Designing a minibinder against an IrrE N-terminal-like domain

The surface covered by the binder is mostly helical, with aromatic and aliphatic side chains lying among charged ones and a short loop at one edge. It belongs to an IrrE N-terminal-like domain-containing protein from Micrococcaceae. The 91-residue minibinder meets it chiefly with its first and third helices.

Target sequence: MGVRIEYIEGLTVSGQYFHYERRVEIKAGLAPIVERSVMAHEAAHAELRHQPEDRWCHAIQNERMASAMAGRRLINFHKFMELKGLGVDEKEMAAQLGVARGILRAYTWITAPAWDLAA

Starting binder: MSEFESEEEFRRAVQRGLKREIERFFRLYPGAAREEGYERAARFVRRAARRIVRRIFPGSSPRERRRLVRQFAELLLFLILELLKYRRRRR

Predicted starting complex, target first:
């Protein structure tokens, strides 16, 4: 991707993508699962070439798309559907899938339209 | 700005749009999980994405619309392909 990655102590957010600088900042000291999830999310912004957006609907869609791309890379759909069918809670599902809960929430939201049709 | 007054309303509109188009795909191609489903999905999703974007982002410029259509087409393709794989495993 040609993107520089910097780990920053005391960053107020877990990660941030700077389009025009081709740079990603990751908060130092994150647990490995969280770091991998944040990295996948920020890499998705770079892959999709997202730019700053002032209009809230566009900004929300960019974040949702980045989380969906991260979830697509990190989560197996069949395993997700299996765990969902077993009724495990969000915390346990995220642990078994090896992703941060925020990625799981975005994946849940974006895949929900497909659930009834999977049956 | 869009016609939505809250983030929750916007999220649900996106979900409804996606679901409507996935349902349309399987109505048009009910046997897609067994044959040629991937090629049909690839041809289907761009026009389906245009329908979603026109409804949710009606004031978007042509440049913005093309970008949004690409993003929604990728989302639809992802969802439809995962459904095809999932249904194939179930038979």
């Amino acid at each position: 991707m040609g993107v520089r990655i910097e780990y920053i102590e005391g960053l107020t957010v877990s990660g941030q993508y700077f389009h025009y600088e081709r740079r990603v900042e990751i908060k130092a000291g994150l647990a490995p699962i969280v770091e991998r999830s944040v990295m996948a999310h920020e890499a998705a912004h770079a892959e999709l070439r997202h730019q700053p957006e002032d209009r809230w609907c566009h900004a929300i869609q960019n974040e949702r798309m980045a989380s969906a791309m991260a979830g697509r890379r990190l989560i197996n759909f069949h395993k997700f559907m299996e765990l969902k069918g077993l009724g495990v809670d969000e915390k346990e599902m995220a642990a078994q899938l090896g992703v941060a809960r925020g990625i799981l929430r975005a994946y849940t939201w974006i895949t929900a339209p497909a659930w009834d049709l999977a049956a | 700005m869009s016609e939505f007054e809250s983030e929750e309303e916007f999220r649900r509109a996106v979900q409804r749009g996606l679901k409507r188009e996935i349902e349309r795909f399987f109505r048009l191609y009910p046997g897609a999980a067994r044959e040629e489903g991937y090629e049909r999905a690839a041809r289907f999703v761009r026009r389906a994405a245009r329908r979603i974007v026109r409804r949710i982002f009606p004031g978007s410029s042509p440049r913005e619309r093309r970008r949004l259509v690409r993003q929604f087409a990728e989302l639809l393709l992802f969802l439809i392909l995962e459904l095809l794989k999932y249904r194939r495993r179930r038979r």

All structures and effects on binding here are a prediction model's estimates, not measurements. Mutations are always in the binder, and each design is compared with the reference, the best design so far, beginning with the starting binder.

1. Problem: Binder Glu7 lies against target Ile60 and forms a salt bridge with Arg64, while binder Leu83 contacts target Ala114, Leu117 and Ala118. How do valine in place of Glu7 and tryptophan in place of Leu83 alter recognition? Solution: Predicted recognition worsens greatly. Val7 keeps Ile60 but cannot form the salt bridge. Trp83 reaches target Trp115 and leaves Ala118, and binder Arg87 loses its hydrogen bond to the backbone of target Leu117. The lost charge pair or the bulky ring could be responsible. Neither mutation is kept.

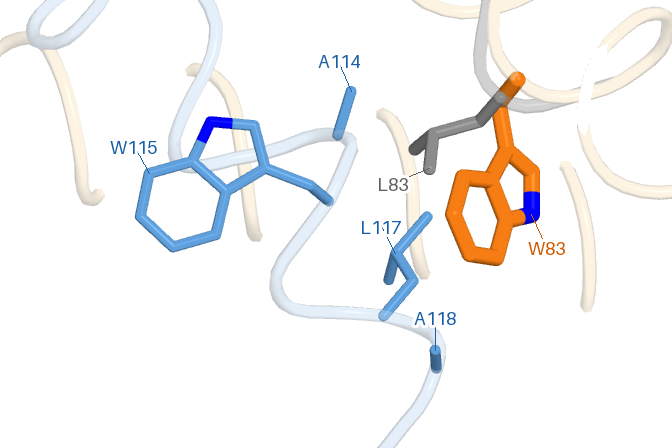
Tryptophan in place of Leu83 near target Ala114, Trp115, Leu117 and Ala118, with the old side chain gray, the new one orange and target residues blue. Each close-up shows one of several predicted models, with close polar atoms joined by dashes; the text goes by what most predictions agree on, which may be fewer bonds.

2. Problem: Binder Phe72 rests on target Gln61, and binder Glu74 only grazes target Leu48 and Met69. Do tyrosine in place of Phe72 and isoleucine in place of Glu74 render the binder less effective? Solution: No, it is predicted to be more effective. Tyr72 contacts target Met65, Ile74 settles against Met69, and binder Arg70 gains a hydrogen bond to the backbone of target Glu47. Methionines plausibly prefer these partners to a carboxylate, although the credit cannot be divided between the mutations. This design becomes the reference.

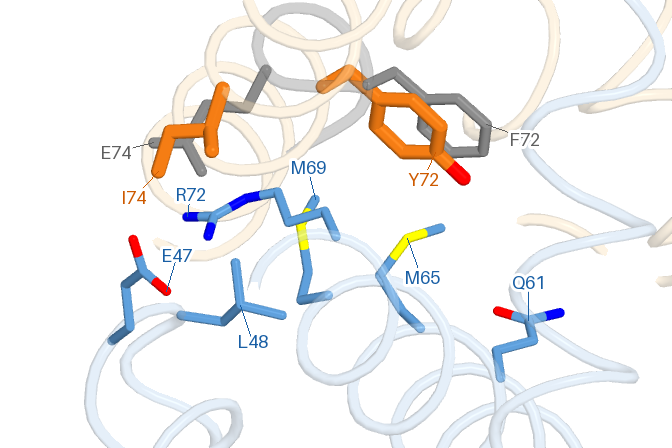
Tyrosine in place of Phe72 and isoleucine in place of Glu74, with target Glu47, Leu48, Gln61, Met65, Met69 and Arg72.

3. Problem: Binder Gln71 sits against target Leu48 and Met65. Is phenylalanine in place of Gln71 likely to harm binding? Solution: Yes, the model finds it harmful. Phe71 keeps those partners and adds Met69, but binder Leu75 loses target Met65. The ring may crowd its neighbours, and it cannot make the hydrogen bonds an amide can. Gln71 stays.

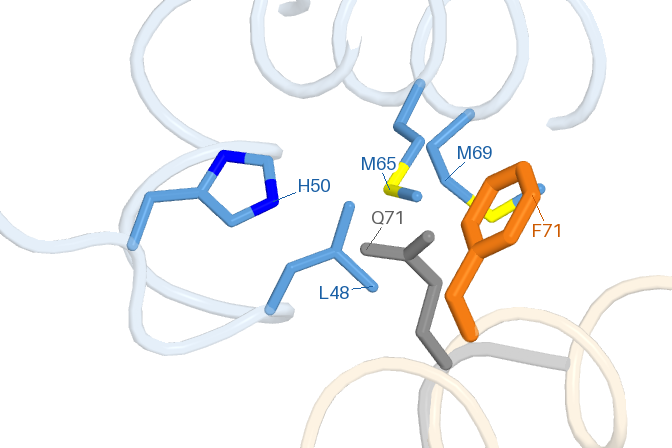
Phenylalanine in place of Gln71, with target Leu48, His50, Met65 and Met69.

4. Problem: Binder Phe78 lies against target Arg72, Tyr107 and Thr111. With glutamine in place of Phe78, would the binder hold on more firmly? Solution: No, much less firmly, by prediction. Gln78 touches Met69 and Arg72 but reaches neither Tyr107 nor Thr111. A broad aromatic face probably spans this site in a way that a flexible polar chain cannot. Phe78 is retained.

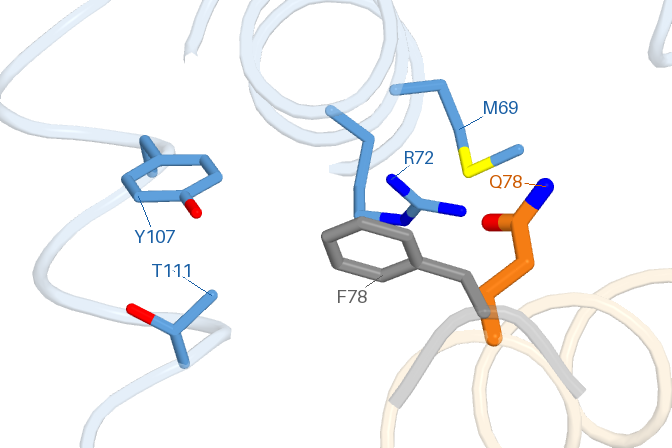
Glutamine in place of Phe78, with target Met69, Arg72, Tyr107 and Thr111.

5. Problem: Binder Arg90 brushes the target's terminal Ala118 and Ala119. Evaluate the effect of asparagine in place of Arg90 on affinity. Solution: There is no discernible effect on computed affinity. Asn90 makes only a glancing contact with target His78, so this position seems to contribute little with either residue. The reference is unchanged.

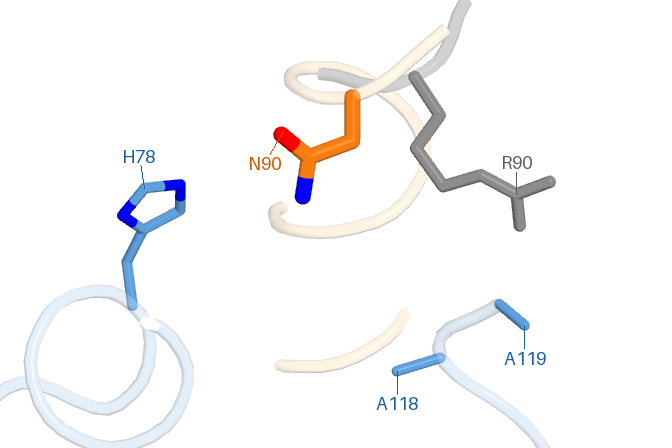
Asparagine in place of Arg90, with target His78, Ala118 and Ala119.

6. Problem: Binder Glu23 contacts target Leu117, and binder Glu82 contacts target Phe77. With glutamine in place of Glu23 and tyrosine in place of Glu82, does the binder become less sticky? Solution: Yes, it is modelled as less sticky. Both new residues keep the old partners, while binder Tyr86 loses target His78. The added ring may disturb Tyr86 a helical turn away, but the contacts give no clear explanation and neither mutation is tested alone. Both are dropped.

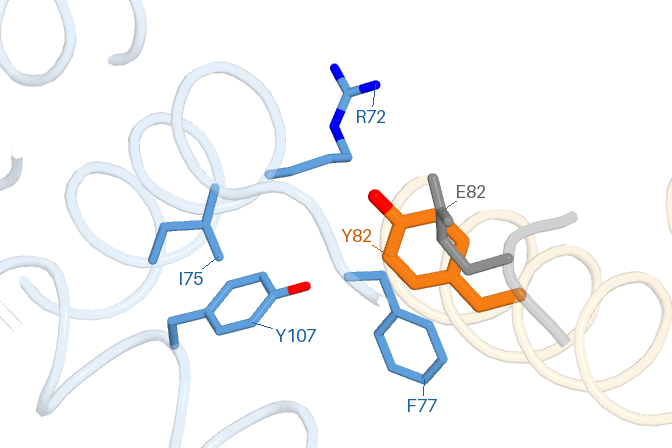
Tyrosine in place of Glu82, with target Arg72, Ile75, Phe77 and Tyr107.

7. Problem: Binder Phe10 touches target Gln61 and Trp109. How does histidine in place of Phe10 alter recognition? Solution: Predicted recognition is essentially unchanged. His10 keeps Gln61 and gives up Trp109, suggesting that this aromatic contact is dispensable. Binder Arg11 also comes close to the similarly charged target Arg64. The reference keeps Phe10.

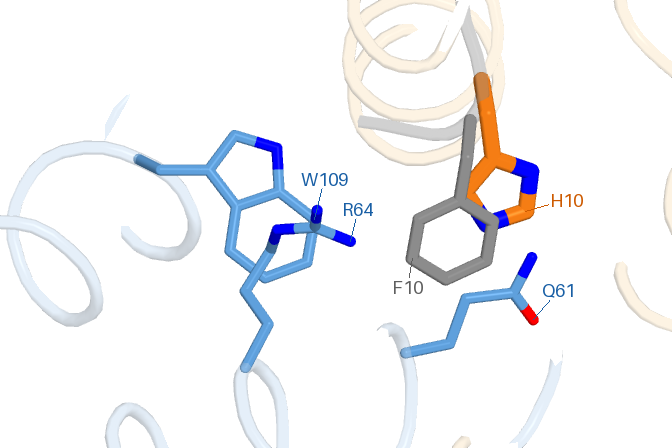
Histidine in place of Phe10, with target Gln61, Arg64 and Trp109.

8. Problem: Binder Phe78 spans target Arg72, Tyr107 and Thr111, and binder Arg87 hydrogen-bonds to the backbone of target Leu117. Do leucine in place of Phe78 and alanine in place of Arg87 render the binder less effective? Solution: Yes, far less effective in the model. Ala87 has no lasting contact, and Leu78 touches Met69 and Arg72 while missing Tyr107 and Thr111, just as glutamine does. The parallel suggests that hydrophobicity alone is insufficient at position 78, though the lost hydrogen bond may share the blame. Neither mutation carries forward.

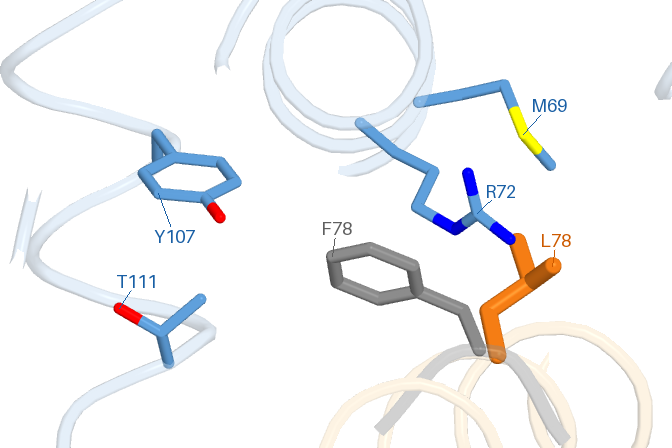
Leucine in place of Phe78, with target Met69, Arg72, Tyr107 and Thr111.

9. Problem: Binder Phe10 again starts against target Gln61 and Trp109. Is aspartate in place of Phe10 likely to harm binding? Solution: No, it is predicted to be neutral. Asp10 leaves Trp109 and hydrogen-bonds to Gln61. Since phenylalanine, histidine and aspartate fare alike, the position appears to need neither a ring nor a particular charge. The reference stands.

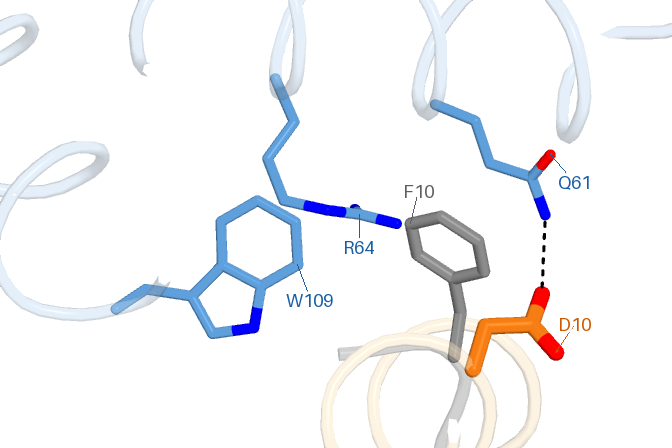
Aspartate in place of Phe10, with target Gln61, Arg64 and Trp109.

10. Problem: Binder Leu75 nestles among target Met65, Met69 and Ile110, while binder Arg90 skims the target's terminal alanines. With glutamate in place of Leu75 and proline in place of Arg90, would the binder hold on more firmly? Solution: No, the expected hold is weaker. Glu75 gains a salt bridge with target Arg72 but loses Met69, and Pro90 makes no persistent contact. Putting a charge among nonpolar side chains probably costs more than the bridge repays, although proline could also disturb the end of the helix. Both mutations are discarded.

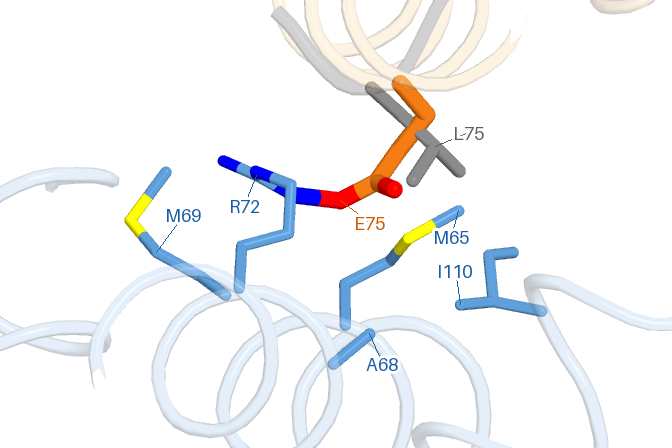
Glutamate in place of Leu75, with target Met65, Ala68, Met69, Arg72 and Ile110.

11. Problem: Binder Leu79 rests on target Thr111, and binder Arg90 lies loosely by target Ala118 and Ala119. Evaluate the effect of lysine in place of Leu79 and leucine in place of Arg90 on affinity. Solution: Predicted affinity decreases sharply. The model cannot place the binder reliably, so no new contacts can be described. Because position 90 tolerates asparagine, a lysine charge in the largely nonpolar surroundings of position 79 is the likelier cause, but it is not isolated. The reference stays as it is.

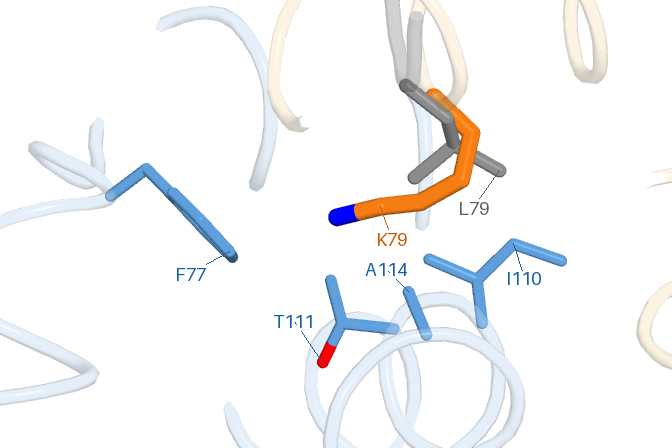
Lysine in place of Leu79, with target Phe77, Ile110, Thr111 and Ala114.

12. Problem: Binder Arg11 lies against target Trp109 and makes a backbone hydrogen bond with it. With glutamate in place of Arg11, does the binder become less sticky? Solution: No, it is predicted to become stickier. Glu11 preserves the Trp109 interactions and adds a salt bridge with target Arg64. Several earlier models put Arg11 close to that arginine, so reversing the charge plausibly turns repulsion into attraction. This design becomes the reference.

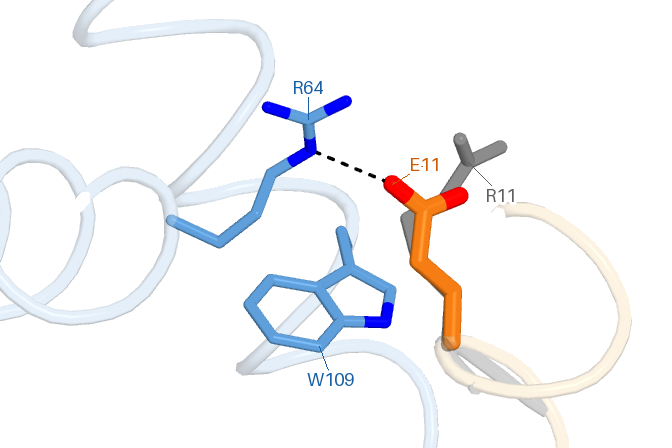
Glutamate in place of Arg11, with target Arg64 and Trp109.

13. Problem: The binder's last residue, Arg91, has no consistent contact with the target. How does glutamine in place of Arg91 alter recognition? Solution: Modelled recognition is about the same. Gln91 also stays clear of the target, which presumably explains why losing the charge matters so little. Arg91 remains.

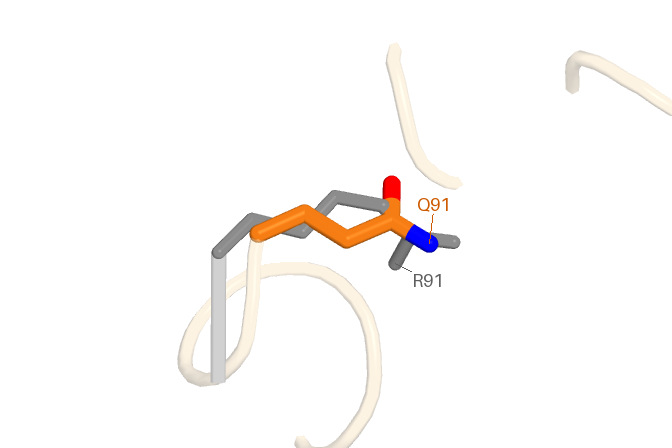
Glutamine in place of Arg91, with no target residue near enough to draw.

14. Problem: Binder Glu82 lies against target Phe77. Does serine in place of Glu82 render the binder less effective? Solution: No, it is computed to be about equally effective. Ser82 still touches Phe77, so the contact apparently requires neither glutamate's length nor its charge. The mutation is not adopted.

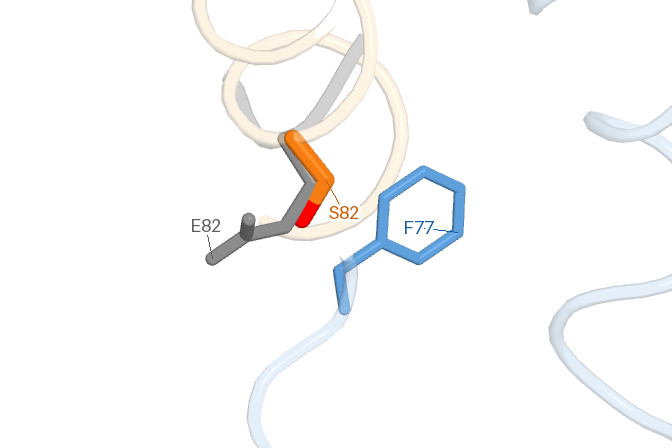
Serine in place of Glu82, with target Phe77.

15. Problem: Binder Glu82 contacts target Phe77 from within the third helix. Is proline in place of Glu82 likely to harm binding? Solution: Yes, it is predicted to be harmful. Pro82 keeps Phe77, but binder Phe78 loses target Tyr107, and binder Leu68 and Tyr72 lose their contacts with target Gln61. As serine is tolerated, the cause is probably the backbone: proline cannot donate the helical hydrogen bond to residue 78 and may bend the helix. Glu82 stays.

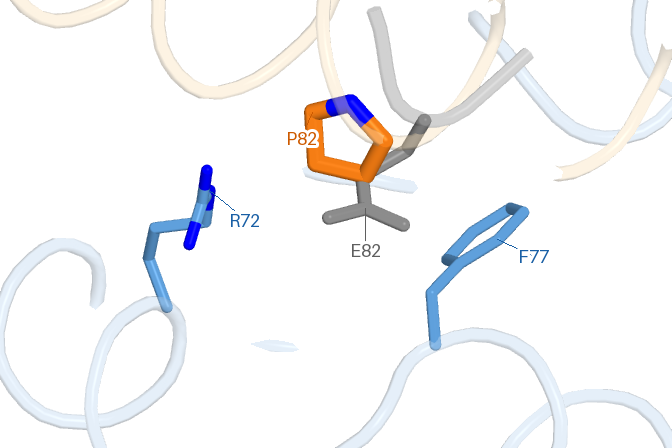
Proline in place of Glu82, with target Arg72 and Phe77.

16. Problem: Binder Tyr29 sits in a loop with no regular target contact. With asparagine in place of Tyr29, would the binder hold on more firmly? Solution: No, the predicted hold is about as firm as before. Asn29 likewise lies outside the interface, the probable reason for its neutrality. The reference is kept.

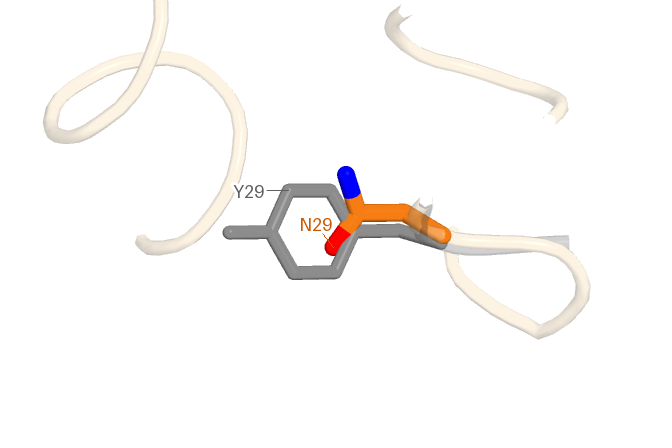
Asparagine in place of Tyr29, with no target residue near enough to draw.

The best overall is design 12, which carries glutamate in place of Arg11, tyrosine in place of Phe72 and isoleucine in place of Glu74. It is predicted to bind far better than the starting binder, and its interface is modelled with confidence.

Final binder: MSEFESEEEFERAVQRGLKREIERFFRLYPGAAREEGYERAARFVRRAARRIVRRIFPGSSPRERRRLVRQYAILLLFLILELLKYRRRRR

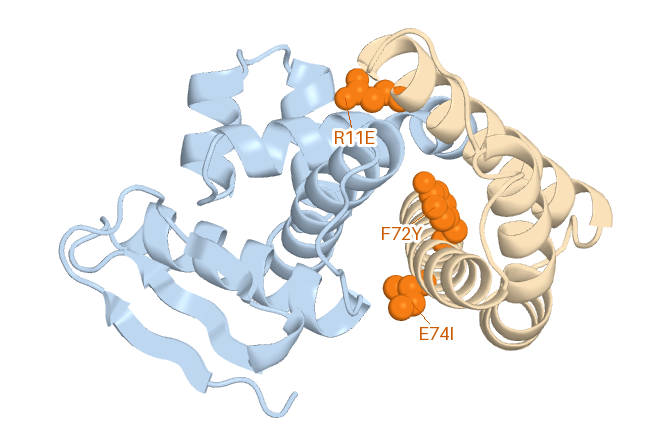
The whole final complex, with the target pale blue, the binder pale orange and the side chains that differ from the start as orange spheres.

The predictions favor a largely nonpolar centre on the binder's third helix. Position 78 is best served by an aromatic ring reaching target Arg72 and Tyr107. Leucines at 75, 79 and 83 cover target Met65, Ile110, Thr111, Ala114 and Leu117, though their replacements are tested only alongside other mutations. Binder Tyr72 and Ile74 are favored as a pair against target Met65 and Met69, and glutamine suits position 71, where it hydrogen-bonds to target His50 and Gln61 in the final model.

On the first helix, the predictions favor glutamate at 11, joining Glu7 opposite target Arg64. Binder Val14, Gln15, Leu18 and Lys19 cover the target's stretch from Trp109 to Asp116, but are untested. Binder positions 10, 29, 90 and 91 tolerate polar replacements, and 82 accepts serine. The models argue against a positive charge facing Arg64, phenylalanine at 71, a smaller nonaromatic residue at 78 and proline at 82, and more tentatively against charges at 75 or 79 and large rings at 82 or 83.